The target was a bacterial BrnT family toxin.

Target sequence: MCVGQVVFEWNNEKNAKNKKKHGVDFEEAITIFFNMPLRVVFDPDHSEKEDRYIAIGISIKSRTLVVVHCESEDGKLVRIISARKATKNEAKILLGE

Starting nanobody, numbered sequentially: QVQLQESGGGLVAAGGSLRLSCAASGNNFRRYLMGWYRQAPGKERELVASIAGPIIIYYADSVKGRFTISRDNAKNTVYLAMASLKPEDTAVYYCAAADLSTRVIRLSSESAYDYWGQGTQVTVSS

Folding the sequences together gives this model.
Amino acid sequence: MCVGQVVFEWNNEKNAKNKKKHGVDFEEAITIFFNMPLRVVFDPDHSEKEDRYIAIGISIKSRTLVVVHCESEDGKLVRIISARKATKNEAKILLGE
Amino acid sequence: QVQLQESGGGLVAAGGSLRLSCAASGNNFRRYLMGWYRQAPGKERELVASIAGPIIIYYADSVKGRFTISRDNAKNTVYLAMASLKPEDTAVYYCAAADLSTRVIRLSSESAYDYWGQGTQVTVSS
């Protein structure tokens, strides 16, 4: 899926497993990137060519999600790794300063 | 730990363009949320734009569509390309960094940044 010059991608089998396990598909997950508030943390366990981030935001379905994703070094590819509903504590972090 | 140095400021006519650069020293540049702030005379410092990655970008409403933030991780450098400059864009512009490896940070946060450059003056003449 393309948004501007950025392509979102994922493994289809992982998307299906994520939906069964967490009730969140990756099509919903990527919608958090187009809303505010958005919070991010860098995950230090990363590959040489990709930066891994954990993002917390509000989806188009009005749910607070935690989305693990990687970004390519050239910045044109975002790969979704996993997504789930935020816990109550994580949702509080999104709303706080 | 990171040290930041801005460059590229100067005097430019209204409607003109400038590109600011911020060189970062130290390890782990990829782990920082990078931001550009400005402070006009008599005003409080305000966040202009921030970037962690290609989809993780924030712009203040006052600069959307005119300013572009970008980063080059190979050069440890963040840029602010400023176009359609107005006299009200006159300010000292500061580069700032927030460590994303230690805490969750809101992209629009004005209080999260721990490391600051010394600033570069941008003056837009009418």
């Amino acid at each position: 899926m393309c948004v501007g010059q950025v392509v979102f991608e994922w493994n289809n089998e992982k998307n299906a497993k994520n939906k069964k396990k967490h009730g969140v598909d990756f099509e919903e997950a990527i919608t958090i990137f187009f809303n505010m508030p958005l919070r991010v943390v860098f995950d230090p366990d990363h590959s040489e060519k990709e930066d891994r981030y954990i993002a917390i935001g509000i989806s188009i379905k009005s749910r607070t999600l935690v989305v693990v994703h990687c970004e390519s070094e050239d910045g044109k590819l975002v790969r979704i790794i996993s997504a789930r509903k935020a816990t109550k504590n994580e949702a509080k972090i999104l709303l706080g300063e | 730990q990171v040290q930041l140095q801005e460059s590229g400021g100067g005097l430019v006519a209204a409607g003109g363009s400038l590109r600011l650069s911020c060189a970062a020293s130290g390890n782990n540049f990829r782990r920082y949320l990078m931001g550009w702030y400005r402070q006009a005379p008599g005003k409080e410092r305000e966040l202009v734009a921030s970037i962690a990655g290609p989809i993780i970008i924030y712009y203040a409403d006052s600069v959307k569509g005119r300013f572009t933030i970008s980063r080059d991780n190979a050069k440890n450098t963040v840029y602010l390309a400023m176009a359609s400059l107005k006299p009200e864009d006159t300010a000292v512009y500061y580069c700032a960094a927030a460590d994303l490896s230690t805490r969750v940070i809101r992209l629009s946060s004005e209080s999260a940044y721990d490391y600051w450059g010394q600033g570069t003056q941008v003056t837009v003449s009418s």

All structures and outcomes were computed, and none was tested experimentally.

## Mutant 1

Arg31Leu + Met34Leu altered CDR1 of the starting nanobody, which had no reliable pose from which to read contacts. The mutant ranked worse. It too lacked a dependable placement, leaving the decline unexplained.

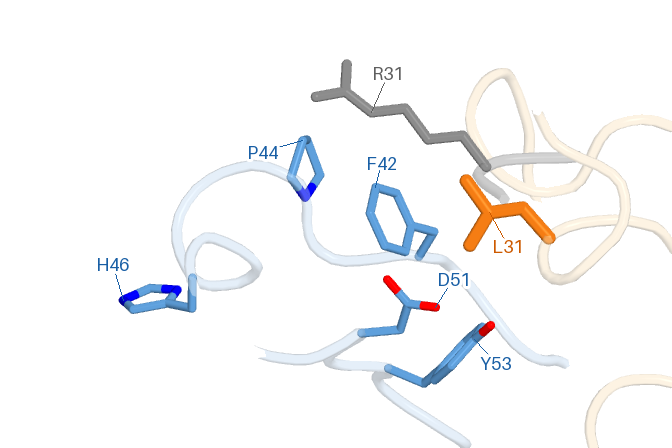
Arg31Leu with target Phe42, Asp51 and Tyr53, showing the old side chain in gray, the new in orange and target residues in blue. These views use one predicted model apiece and draw its polar contacts as dashes; only those that persist from model to model count as bonds in the text.

## Mutant 2

Gly53Leu + Ile56Val changed two CDR2 residues with no established partners. The pair was predicted to be deleterious. Docking remained uncertain, so no structural cause could be assigned.

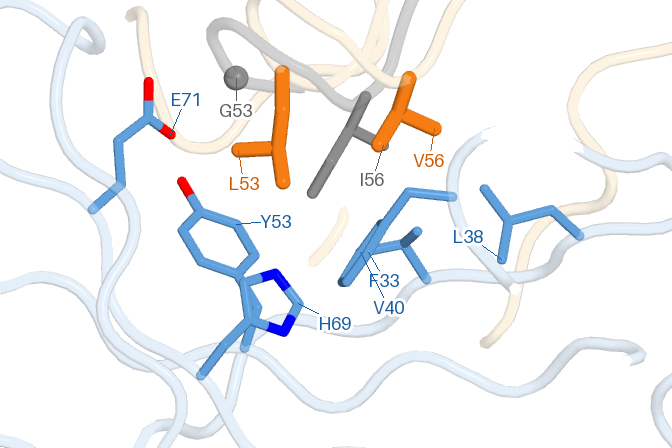
Gly53Leu + Ile56Val with target Phe33, Leu38, Tyr53 and Glu71.

## Mutant 3

Arg30Ile + Tyr58Phe + Ile105Tyr changed one residue in each CDR, their original contacts again unknown. This combination ranked worse and gave no trustworthy complex to interpret. The starting sequence remained the parent.

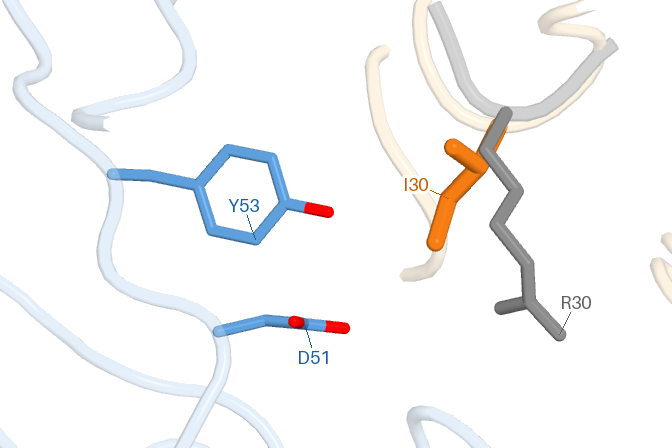
Arg30Ile with target Asp51 and Tyr53, the old binder overlaid on the new pose.

## Mutant 4

Val104Glu replaced a short, branched CDR3 side chain whose surroundings were undefined. The modelled interaction got stronger, and this mutant became the parent. A credible pose emerged with Glu104 against target Arg39, which the longer side chain perhaps reached more easily.

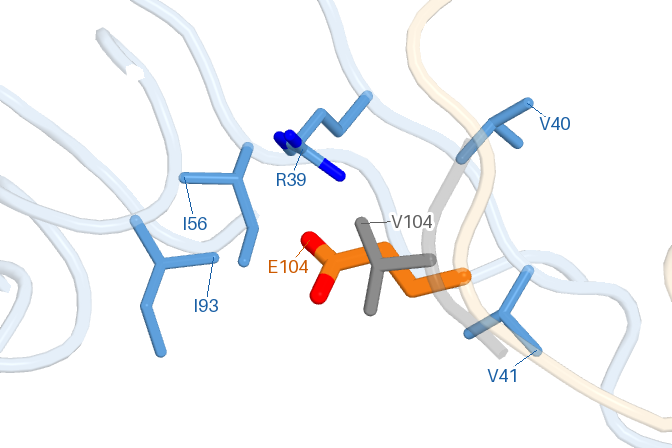
Val104Glu with target Arg39, Val40 and Val41.

## Mutant 5

Pro54Tyr replaced a CDR2 proline resting on target Glu71 and Gly75. The mutant ranked far better and was carried forward. Tyr54 packed against target Glu71, Asp74 and Gly75 and hydrogen-bonded to the Glu73 backbone, while the backbones of binder residues 54 and 55 bonded to Glu71. Binder Ile55 left target Phe34, Ala52 met target Val40, and Glu104 formed a salt bridge with Arg39. Tyrosine probably helped both through its ring and by supplying the backbone NH that proline lacks.

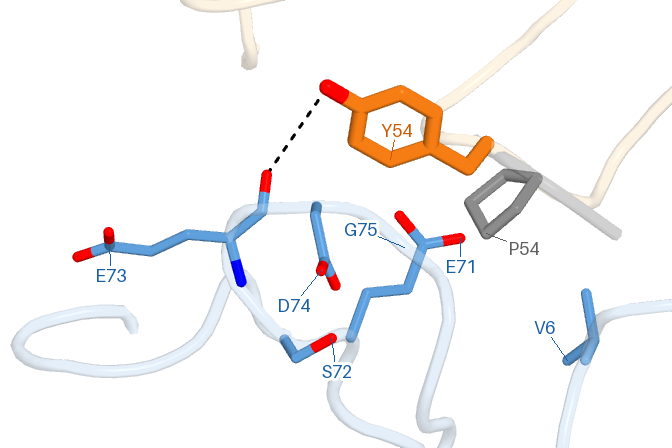
Pro54Tyr with target Glu71, Glu73, Asp74 and Gly75.

## Mutant 6

Tyr58Lys + Leu107Ser replaced two residues that packed on target Met36; Leu107 also touched Val40 and paired its backbone with Leu38. The pair was predicted to be strongly harmful. Lys58 only grazed target Met36 and Pro37, Ser107 bonded instead to Arg39 and Glu97, and binder Tyr54 lost part of its hold. Polar side chains probably suited this hydrophobic patch poorly, although their effects were not separated.

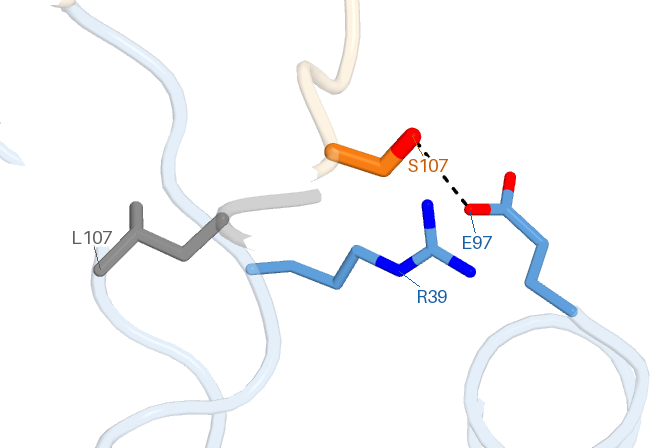
Leu107Ser with target Arg39 and Glu97, the old binder overlaid on the new pose.

## Mutant 7

Arg106Leu + Leu107Ile revisited position 107 and replaced an arginine that lay against target Arg39 and Glu97 and bonded to the Gly96 backbone. The mutant ranked better and became the parent. Leu106 retained only the Arg39 contact, while Ile107 packed on target Met36 and Leu38 and preserved the backbone pairing. Removing a positive charge beside Arg39 may have helped, but neither substitution was tested alone.

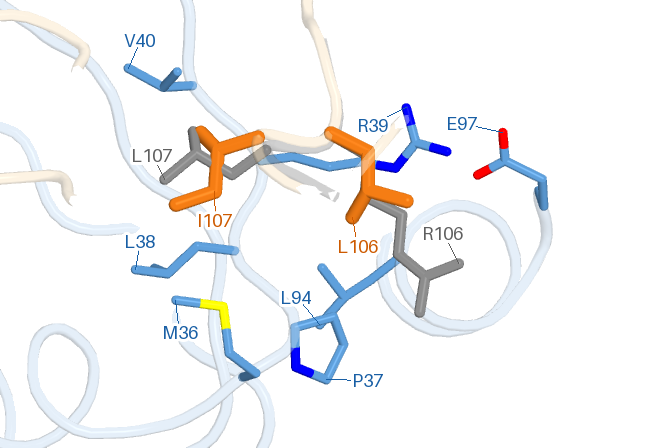
Arg106Leu + Leu107Ile with target Met36, Leu38, Arg39 and Glu97.

## Mutant 8

Thr102Pro altered a CDR3 residue with no persistent target contact. It was predicted to be neutral, and the parent was kept. Proline merely brushed target Val41, consistent with a peripheral position.

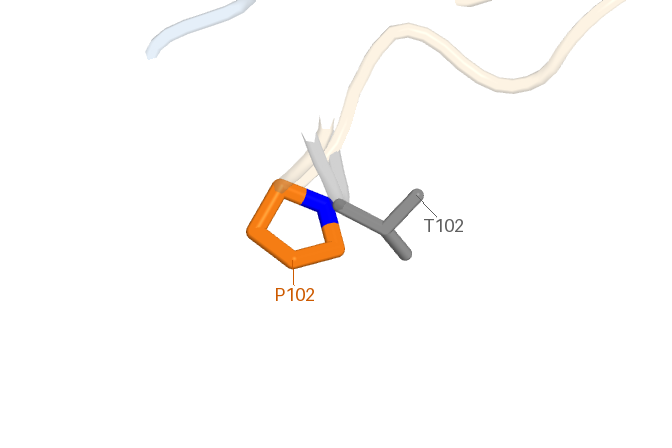
Thr102Pro, with no target residue near enough to be drawn.

## Mutant 9

Gly53Asn + Tyr54Lys + Leu100Arg affected both CDR2 and CDR3. Gly53 had lightly touched target Tyr53 and Glu71, binder Tyr54 had covered the loop beyond Glu71, and Leu100 had packed on target Val40 and Phe42, pairing backbones with the latter. The modelled interaction got far weaker, and no reliable pose remained. Losing the aromatic ring or placing a charge on a hydrophobic surface could each have contributed.

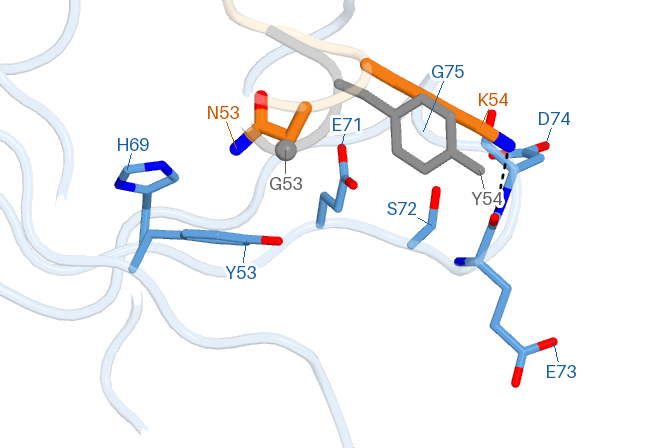
Gly53Asn + Tyr54Lys with target Tyr53, Glu71 and Asp74.

## Mutant 10

Tyr54Trp + Ile55Met + Ser109Val changed the same tyrosine, an isoleucine nestled among target Val6, Phe8, Phe33 and Val78, and a serine hydrogen-bonded to target Glu97. The mutant ranked far worse and could not be placed with confidence. Shape and hydrogen bonding may have mattered here beyond hydrophobicity, though no single substitution could be blamed.

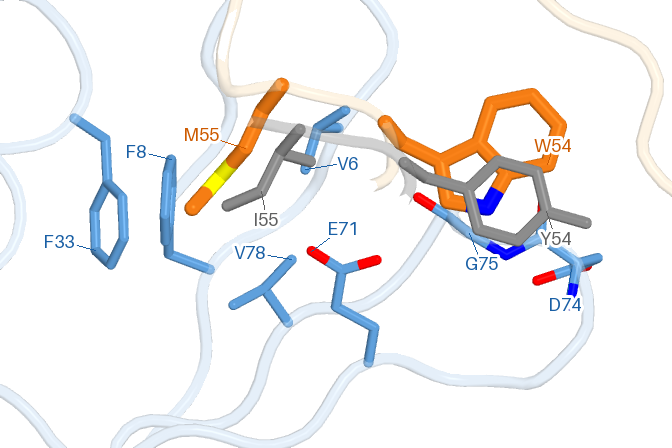
Tyr54Trp + Ile55Met with target Phe8, Phe33, Glu71 and Asp74.

## Mutant 11

Tyr54Asn + Ile57Tyr + Ile107Trp again replaced the tyrosine, together with Ile57, which skimmed target Met36, and Ile107, which sat on Met36 and Leu38. The set was predicted to be severely deleterious. Its pose was uncertain, so a loss of packing at position 54 and crowding near Met36 remained only conjectures.

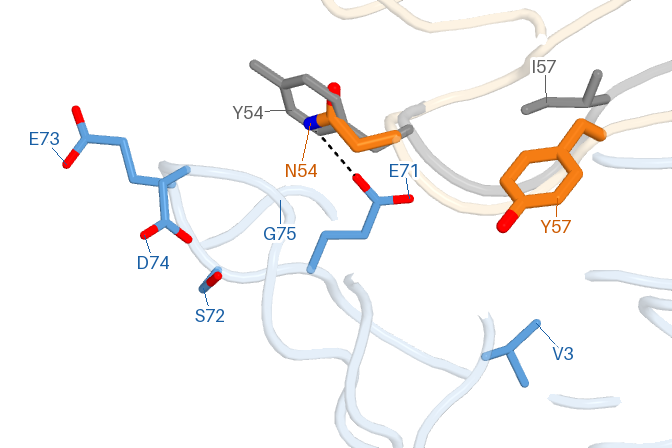
Tyr54Asn + Ile57Tyr with target Val3, Glu71 and Asp74.

## Mutant 12

Gly53Ser + Ser101Gly + Ile105Val altered the glycine near target Glu71, a serine just touching target Phe42, and an isoleucine whose backbone paired with target Val40. The mutant ranked far worse. Contacts at 101 and 105 were unchanged, while Ser53 packed on target Tyr53 and bonded to Glu71. Binder Ile55 lost its backbone bond to that glutamate, suggesting competition from the serine, although this hardly explained so large a decline.

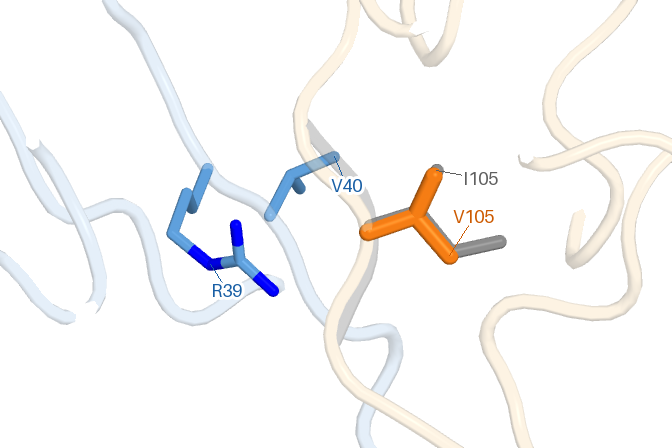
Ile105Val with target Arg39 and Val40.

## Mutant 13

Leu100Phe enlarged the residue lying on target Val40 and Phe42. The modelled interaction got weaker. Phe100 kept its backbone pairing and also reached target Val41 and Tyr53, but binder Arg30 lost its backbone bond to Tyr53. The ring may have intruded on a neighbouring contact.

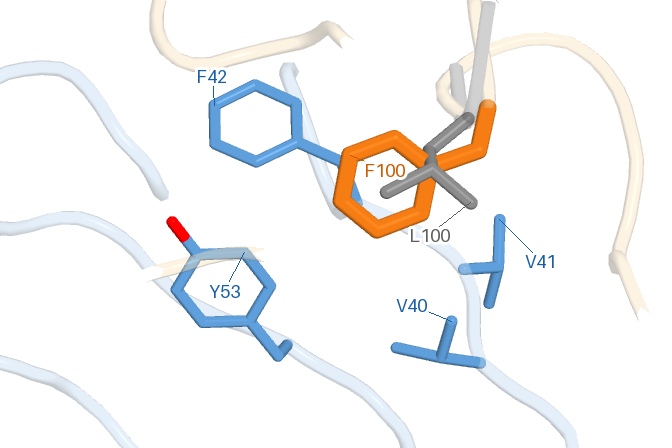
Leu100Phe with target Val40, Val41, Phe42 and Tyr53.

## Mutant 14

In Ile56Ala + Thr102Pro + Glu104Leu, the original isoleucine had packed on target Phe33, Leu38 and Val40, the threonine had no stable partner, and the glutamate lay against Arg39. The combination was predicted to be beneficial and became the parent. Ala56 and Pro102 made only marginal contact, whereas Leu104 packed on target Arg39, Val40, Val41 and Ile56 and bonded to Arg39 through its backbone. Binder Ser101, Leu106 and Ile107 gained packing on target Phe42, Pro37 and Val40, respectively. Broader hydrophobic coverage by Leu104 was a plausible cause, but could not be separated from the other substitutions.

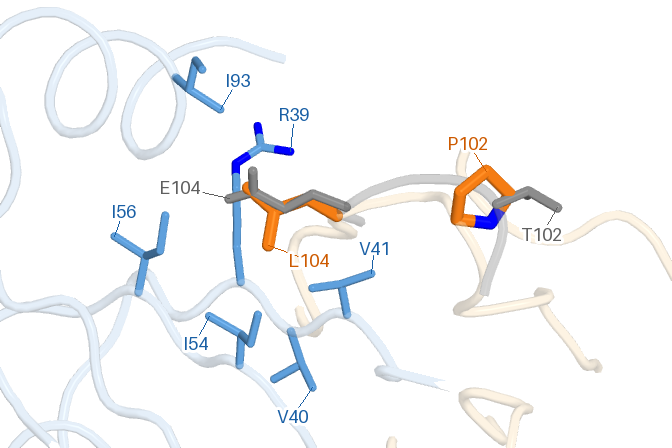
Thr102Pro + Glu104Leu with target Arg39, Val40, Val41 and Ile56.

## Mutant 15

Pro102Arg replaced the proline at the edge of target Val41. It was predicted to be harmless but no improvement, so the parent stood. Arginine found no lasting partner, and binder residues 100, 101 and 104 each lost some contact at little apparent cost. Position 102 thus seemed permissive.

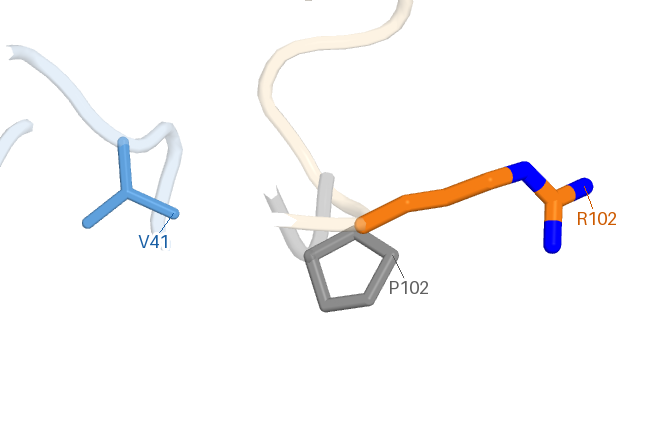
Pro102Arg with target Val41.

## Mutant 16

Leu100Phe was repeated in the newer parent, where leucine packed on target Val40, Val41 and Phe42. The mutant ranked worse. The ring again reached target Tyr53, but the backbone pairing with Phe42 disappeared, as did the contacts of binder Ala52 and Ile107 with Val40 and of Ser111 with Glu97. In both backgrounds, phenylalanine was probably too bulky.

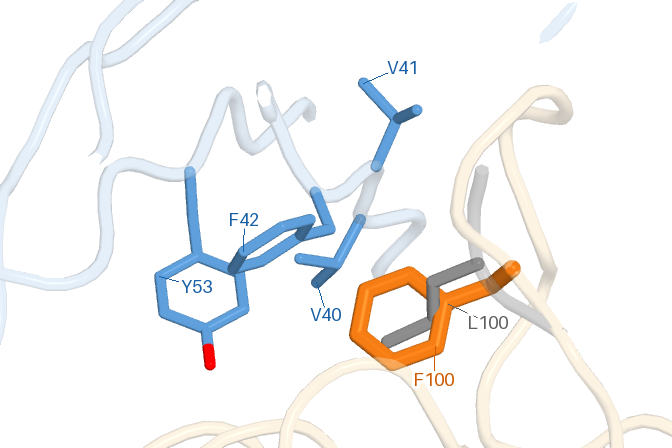
Leu100Phe in the newer parent, with target Val40, Phe42 and Tyr53.

## Final design and target preferences

Mutant 14 was the best overall, ranking far better than the start with a confidently predicted interface. It carried Pro54Tyr + Ile56Ala + Thr102Pro + Val104Leu + Arg106Leu + Leu107Ile.

Final sequence: QVQLQESGGGLVAAGGSLRLSCAASGNNFRRYLMGWYRQAPGKERELVASIAGYIAIYYADSVKGRFTISRDNAKNTVYLAMASLKPEDTAVYYCAAADLSPRLILISSESAYDYWGQGTQVTVSS

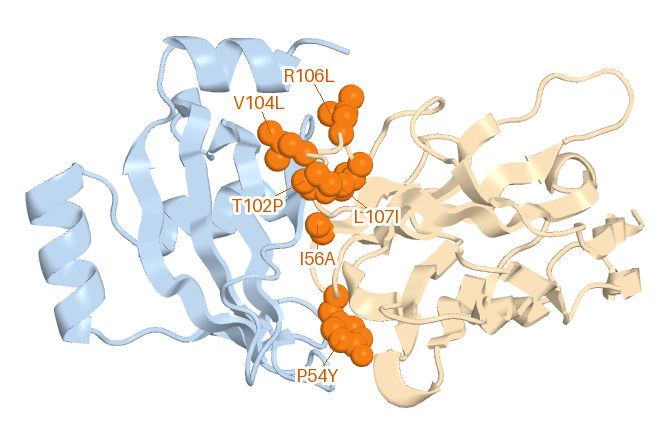
The final complex, with the target pale blue, the binder pale orange and side chains differing from the start as orange spheres.

The predictions favored a CDR3 running along target Leu38 to Phe42, held by backbone bonds from binder positions 100, 104, 105 and 107, with medium-sized aliphatic side chains at 100 and 104 to 107. In CDR2, they favored Tyr54 against the target's Glu71 to Gly75 segment, Ile55 against Val6, Phe8 and Phe33, and Tyr58 on Met36. Binder Arg30 and Arg31 packed on target Phe42, Arg30 formed a salt bridge with Asp51, and Ser109 and Ser111 bonded to Glu97. Position 102 tolerated varied chemistry.

The clearest substitution to avoid was phenylalanine at 100. Replacing Gly53 or Tyr54, or making positions 58, 100 or 107 charged or more polar, was also disfavored, though only in combination with other substitutions.